Interviewer: The target is a bacterial HicB-like antitoxin domain-containing protein: MHYPIIIEWGDERTATGIQIPDIPGAVTAGDTFEEAYDAAIEIAQILLQQMETHGLDIPVPTSVSEHRGNPEFSGKGWGMLTI

The starting binder is a nanobody, numbered sequentially along its chain: QVQLVESGGGLVQAGGSLRLSCAASGRRLKYAVMAWFRQAPGKEREFVAAVTWDGSTYYADSVKGRFTISRDNAKNTVFLQMNSLKPEDTAVYYCAANLSASLSGLATGVYYWGQGTQVTVSS

Co-folded model of the target and the binder:
């Protein structure tokens, strides 16, 4: 499964943030991109497993292009998260 | 993996104070939401307090003004200072963590639990 991620780059005084728009509640932060990304992998795996356990449909990944017109995400970085 | 270990529980008279500690290991939790929950015999586990990465705090109405949550990220530890304790505060207290950086993530569920520490408040 390849989910798009939204990246808000931090600096020496602010955290780097990662959000997975297709997975509600999957918002993480870190002092580095790698810290935020590793946390995003872990929380996404947990949330998807909980959805399966409760008989809920697994979110179908969207594409980055589907989100480019959303003003809430304007100016953000984009990446992919494989799980 | 995250492991959470609570300490500081015990028996205390009504009106007294206790300070609970929760030591975390396996992952740095600086950007996680940390929380305390409690469960009295025969009742459902209930929210007590939470602290976000930016230091914002949130409390159940039943404990506001009496309990204070705090964190020490250098020690990967979260605390619950409990003052003016009442018999209804008697419960097993659980440390909890969600890797989400926002409080809305806590609403999706708590992902890591400690084993709990007993707090008993006598009349």
């Amino acid at each position: 499964m390849h989910y798009p991620i939204i990246i808000e780059w931090g600096d020496e005084r602010t955290a780097t943030g990662i959000q997975i728009p297709d997975i509600p509640g999957a918002v993480t932060a870190g002092d580095t991109f790698e810290e935020a990304y590793d946390a995003a992998i872990e929380i996404a795996q947990i949330l998807l497993q909980q959805m399966e356990t409760h008989g809920l449909d697994i979110p179908v990944p969207t594409s980055v292009s589907e989100h480019r017109g959303n003003p809430e995400f304007s100016g953000k970085g984009w990446g992919m998260l494989t799980i | 993996q995250v492991q959470l270990v609570e300490s500081g529980g015990g028996l205390v008279q009504a009106g007294g104070s206790l300070r609970l500690s929760c030591a975390a290991s396996g992952r740095r939790l600086k950007y996680a939401v940390m929380a305390w929950f409690r469960q009295a015999p025969g009742k459902e586990r209930e929210f007590v307090a939470a602290v976000t990465w930016d230091g914002s705090t949130y409390y159940a109405d039943s404990v506001k003004g009496r309990f204070t949550i705090s964190r020490d990220n250098a020690k990967n530890t979260v605390f619950l200072q409990m003052n003016s304790l009442k018999p209804e505060d008697t419960a097993v207290y659980y440390c909890a963590a969600n890797l989400s950086a926002s409080l809305s993530g806590l609403a999706t569920g708590v992902y890591y639990w400690g084993q709990g520490t007993q707090v008993t408040v006598s009349s």

Where is the site?

Designer: It spans target helix residues D38, A39, E42, I43, I46, L47 and Q50, strand residues V27 to G30, and loop residues A15, P24, G25 and D31. Every structure and outcome here is a prediction from modeled complexes, not a measurement. The starting nanobody has no reliable placement.

Interviewer: The first variant combines binder substitutions M34L, W53Y and Y111F. Do they improve binding, or are they a liability?

Designer: They improve predicted binding, and this becomes the template, the design later variants build on. F111 in CDR3 rests against the target's hydrophobic I43, I46 and L47, while L34 in CDR1 and Y53 in CDR2 make no lasting contact. No single substitution can take the credit.

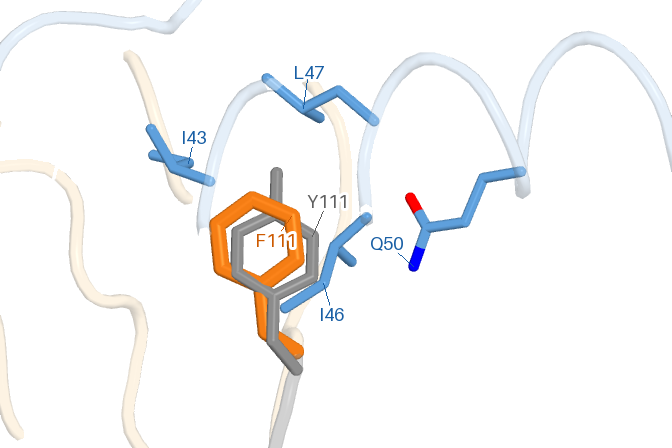
Y111F beside target I43, I46, L47 and Q50, with the old side chain gray, the new one orange and target residues blue. Each close-up shows one of several predicted models, with close polar atoms joined by dashes; the text goes by what most predictions agree on, which may be fewer bonds.

Interviewer: Is F111L likely to hurt the interaction?

Designer: No, it probably stays the same. Leucine gives up the ring's helix contacts and binder L99 leaves target E42, while binder R28 gains target D38 and A39. The ring seems dispensable, but the template keeps it.

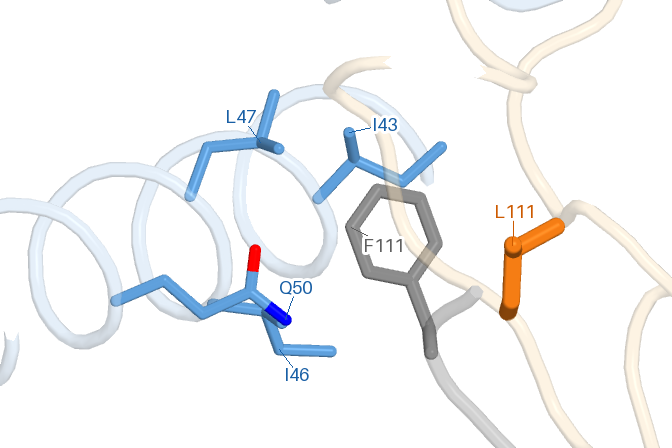
F111L with target I43, I46, L47 and Q50.

Interviewer: Does K30R in CDR1 favor binding or disfavor it?

Designer: Neither, the prediction suggests. Both positive side chains form a salt bridge with target D31, so they appear interchangeable. K30 stays.

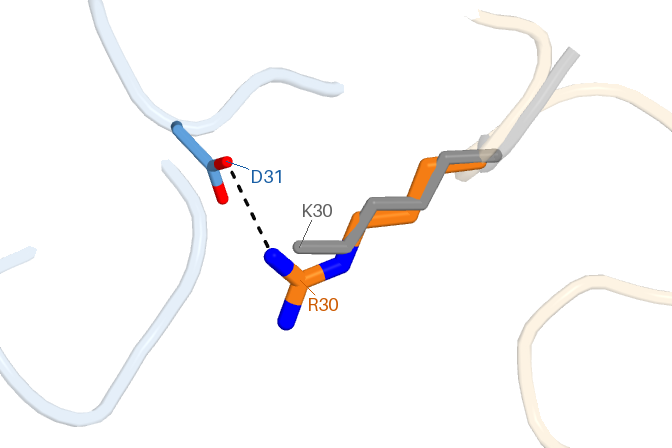
K30R with target D31.

Interviewer: Are Y31F, L99F and F111Q together an improvement or a liability?

Designer: A large predicted liability, and the binder loses its defined placement. In the template, Y31 in CDR1 lies against target A15, A29, G30 and D31 and hydrogen-bonds to D31, while L99 in CDR3 touches target E42. The variant removes that hydroxyl, enlarges residue 99 and makes 111 polar, so the blame can't be assigned.

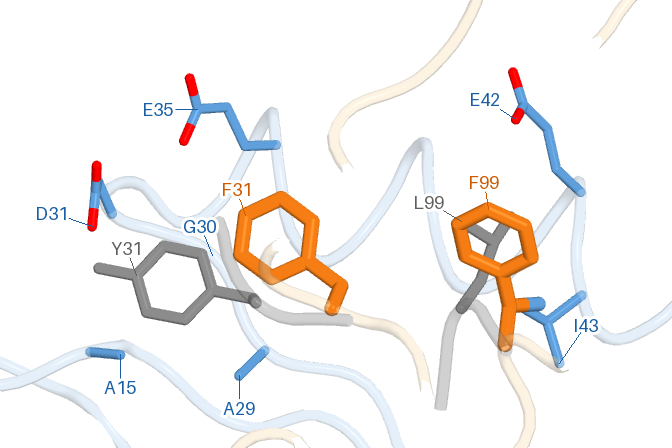
Y31F and L99F with target A15, A29, G30, D31, E35, E42 and I43.

Interviewer: Would Y58E in CDR2 hurt?

Designer: No, it should help, and it becomes the template. Neither residue holds a contact with the target. Elsewhere, binder K30 settles against target D31 and binder V110 against target I46, while F111 leaves I43 and I46. The contacts don't clearly explain the gain.

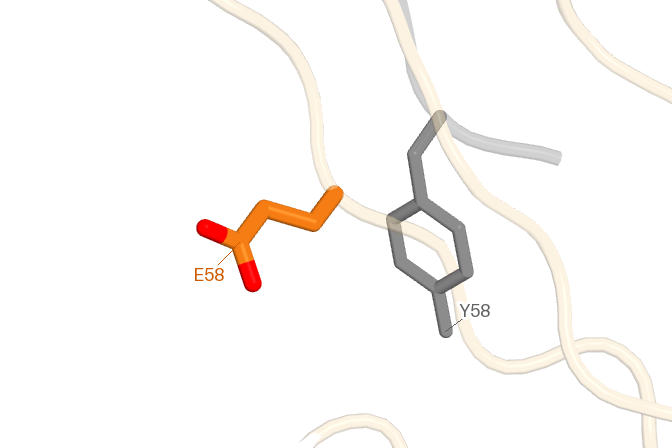
Y58E, with no target residue close enough to draw.

Interviewer: Do L99M, S100D and Y112F, all in CDR3, favor binding or disfavor it?

Designer: They strongly disfavor it in the model, leaving no dependable pose. In the template, L99 contacts target E42 and I43, S100 hydrogen-bonds to the backbone of target G25 and V27, and Y112 hydrogen-bonds to E42. Aspartate may sit badly near backbone carbonyls, but its effect isn't isolated.

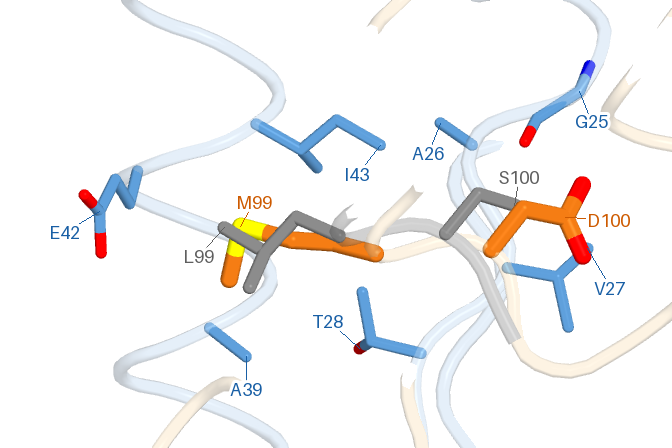
L99M and S100D with target G25, A26, V27, T28, A39, E42 and I43.

Interviewer: Is S100G alone a gain or a liability?

Designer: A predicted liability. Serine's hydrogen bonds disappear, and glycine only grazes target V27 and I43. Binder F111 returns to target I43 and I46 as V110 leaves I46. Lost bonding or a floppier loop could be responsible. S100 stays.

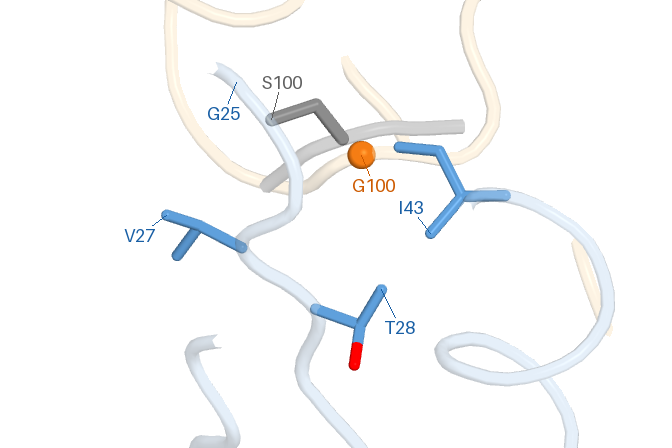
S100G with target G25, V27, T28 and I43.

Interviewer: Is A101V, next door, likely to do harm?

Designer: No, predicted binding is about the same. Both residues make a backbone-to-backbone hydrogen bond with target V27. Valine extends alanine's contact with target T28 to V27 and A29, but binder S102 loses its hold on V27, perhaps canceling any benefit. The template keeps alanine.

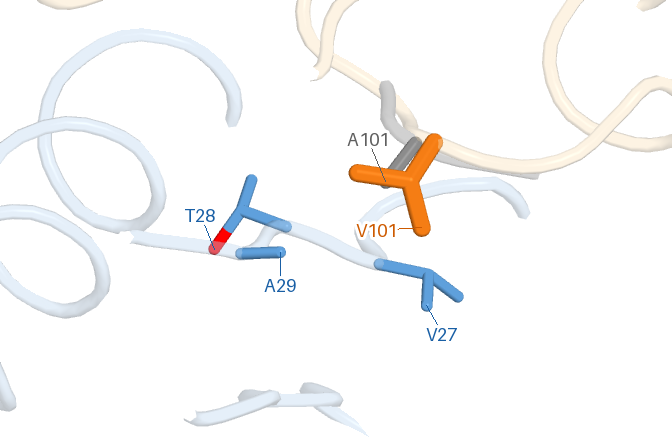
A101V with target V27, T28 and A29.

Interviewer: Does V110H in CDR3 favor binding or disfavor it?

Designer: Neither, it seems from the model. Histidine leans on target I46 as valine does, so this spot apparently tolerates a larger, more polar side chain. V110 remains.

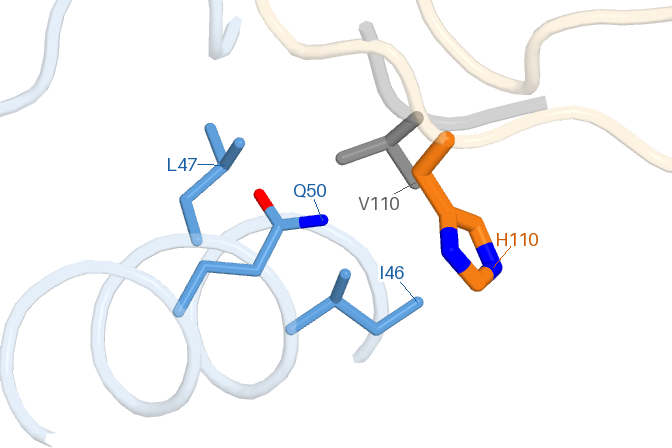
V110H with target I46, L47 and Q50.

Interviewer: Is Y112L an improvement or a liability?

Designer: It's predicted to be neutral. Leucine can't make tyrosine's hydrogen bond to target E42 and finds no other steady partner, which suggests that bond contributes little. Y112 is retained.

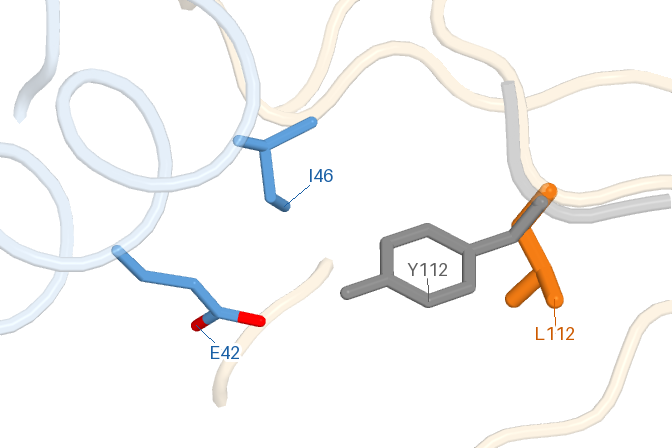
Y112L with target E42 and I46.

Interviewer: Could R27Y in the binder's CDR1 hurt?

Designer: The interaction probably stays the same. Arginine's contact and salt bridge with target E35 vanish, tyrosine replaces neither, and binder R28 stops resting on target E42. The template is unchanged.

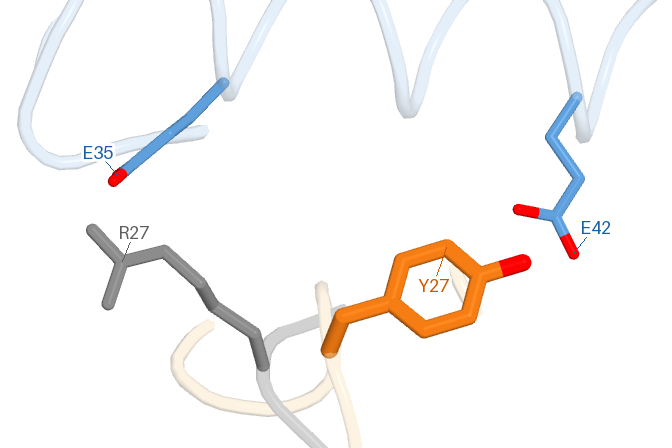
R27Y with target E35 and E42.

Interviewer: Does reversing the charge with R27E favor binding or disfavor it?

Designer: Neither, by prediction. The E35 bridge goes again, while binder R28 picks up target A39. Since tyrosine and glutamate are both tolerated, the bridge looks expendable, though R27 stays.

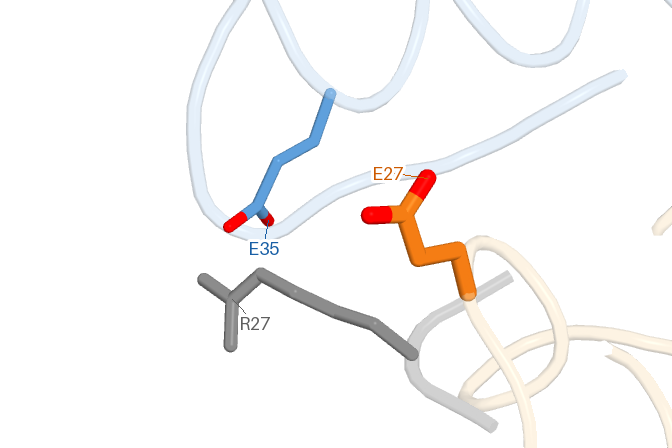
R27E with target E35.

Interviewer: Is S100A a gain or a liability?

Designer: It's neutral in the model, so serine stays. Alanine loses the hydrogen bonds and only brushes target G25, V27 and I43, and binder S102 slips off V27. The hydroxyl therefore seems optional, and glycine's cost more likely reflects flexibility or having no side chain at all.

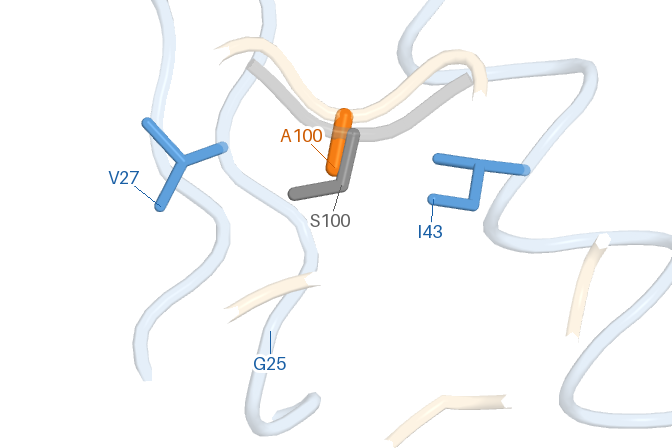
S100A with target G25, V27 and I43.

Interviewer: Is Y31S likely to hurt?

Designer: Yes, it likely hurts a great deal, and the pose becomes unreliable. Serine keeps a hydroxyl but is presumably too short to cover target A15, A29 and G30 or bond to D31 as tyrosine does. Their small side chains probably leave a shallow surface that suits a ring.

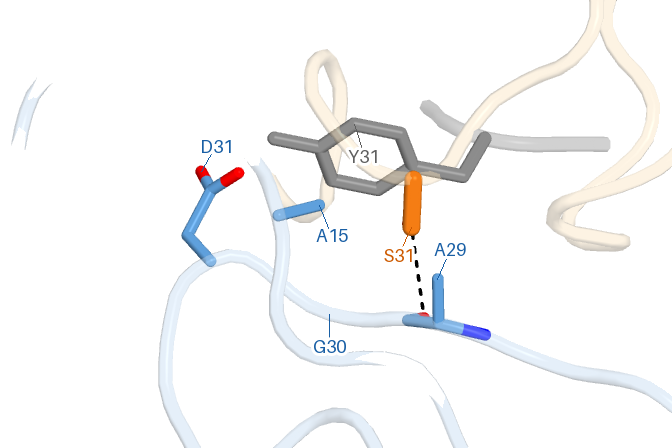
Y31S with target A15, A29, G30 and D31.

Interviewer: Does A101L favor binding or disfavor it?

Designer: The prediction strongly disfavors it, with no settled complex. Alanine sits against target T28 while its backbone pairs with V27. Valine fits there, so leucine's extra length may push the backbones apart.

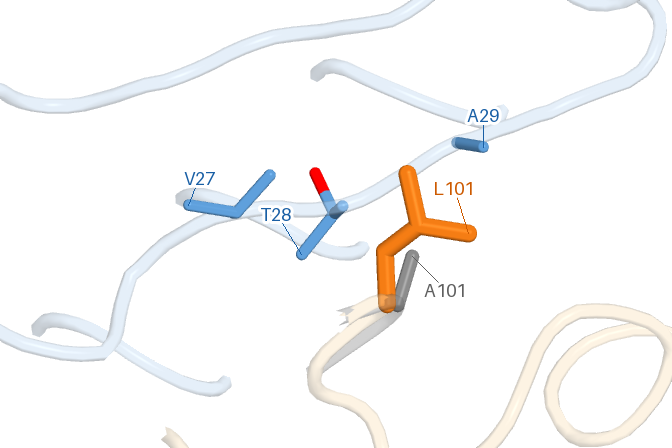
A101L with target V27, T28 and A29.

Interviewer: Is A32R in CDR1 an improvement or a liability?

Designer: A large predicted improvement, and it becomes the template. Alanine has no stable contact, whereas arginine reaches target E42 and forms a salt bridge, the likely source of the gain. Binder R28 adds contact with target A39, L99 with I46, and T108 gains a backbone hydrogen bond to Q50. Binder R27's bridge to E35 is lost, as is R28's packing against E42, though R28 has a salt bridge to E42 in this complex.

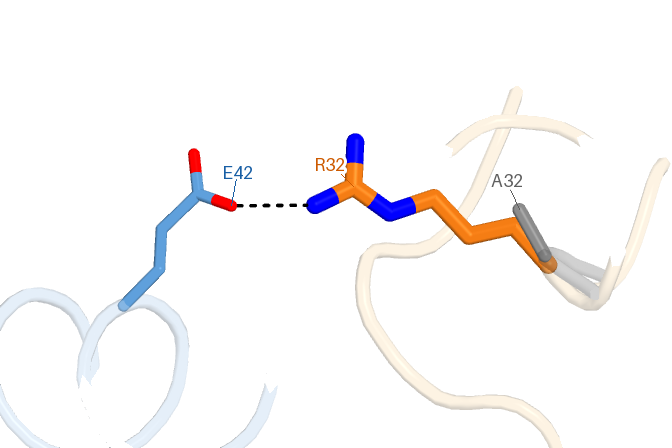
A32R with target E42.

Interviewer: Which design is best overall?

Designer: That one, carrying A32R, M34L, W53Y, Y58E and Y111F. It has a confidently modeled interface and far better predicted binding than the start: QVQLVESGGGLVQAGGSLRLSCAASGRRLKYRVLAWFRQAPGKEREFVAAVTYDGSTEYADSVKGRFTISRDNAKNTVFLQMNSLKPEDTAVYYCAANLSASLSGLATGVFYWGQGTQVTVSS

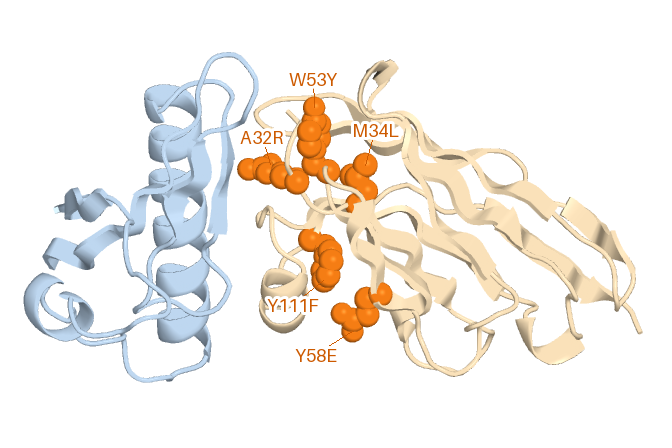
The final complex, with the target pale blue, the binder pale orange and side chains that differ from the start as orange spheres.

Interviewer: What does this target want from a binder?

Designer: The predictions favor a positively charged CDR1 facing its acidic residues, with binder R28 and R32 at target E42, and lysine or arginine at 30 beside target D31. They favor tyrosine at binder 31, covering target A15, A29 and G30.

In CDR3, they favor serine or alanine at 100 and alanine or valine at 101, close against the target strand at V27, which S102 also touches. Binder L99, T108 and V110 cover the hydrophobic helix face of I43, I46 and L47. Binder positions 27, 110, 111 and 112 tolerate some change.

The predictions argue against shrinking Y31 to serine, placing glycine at 100 or crowding 101 with leucine.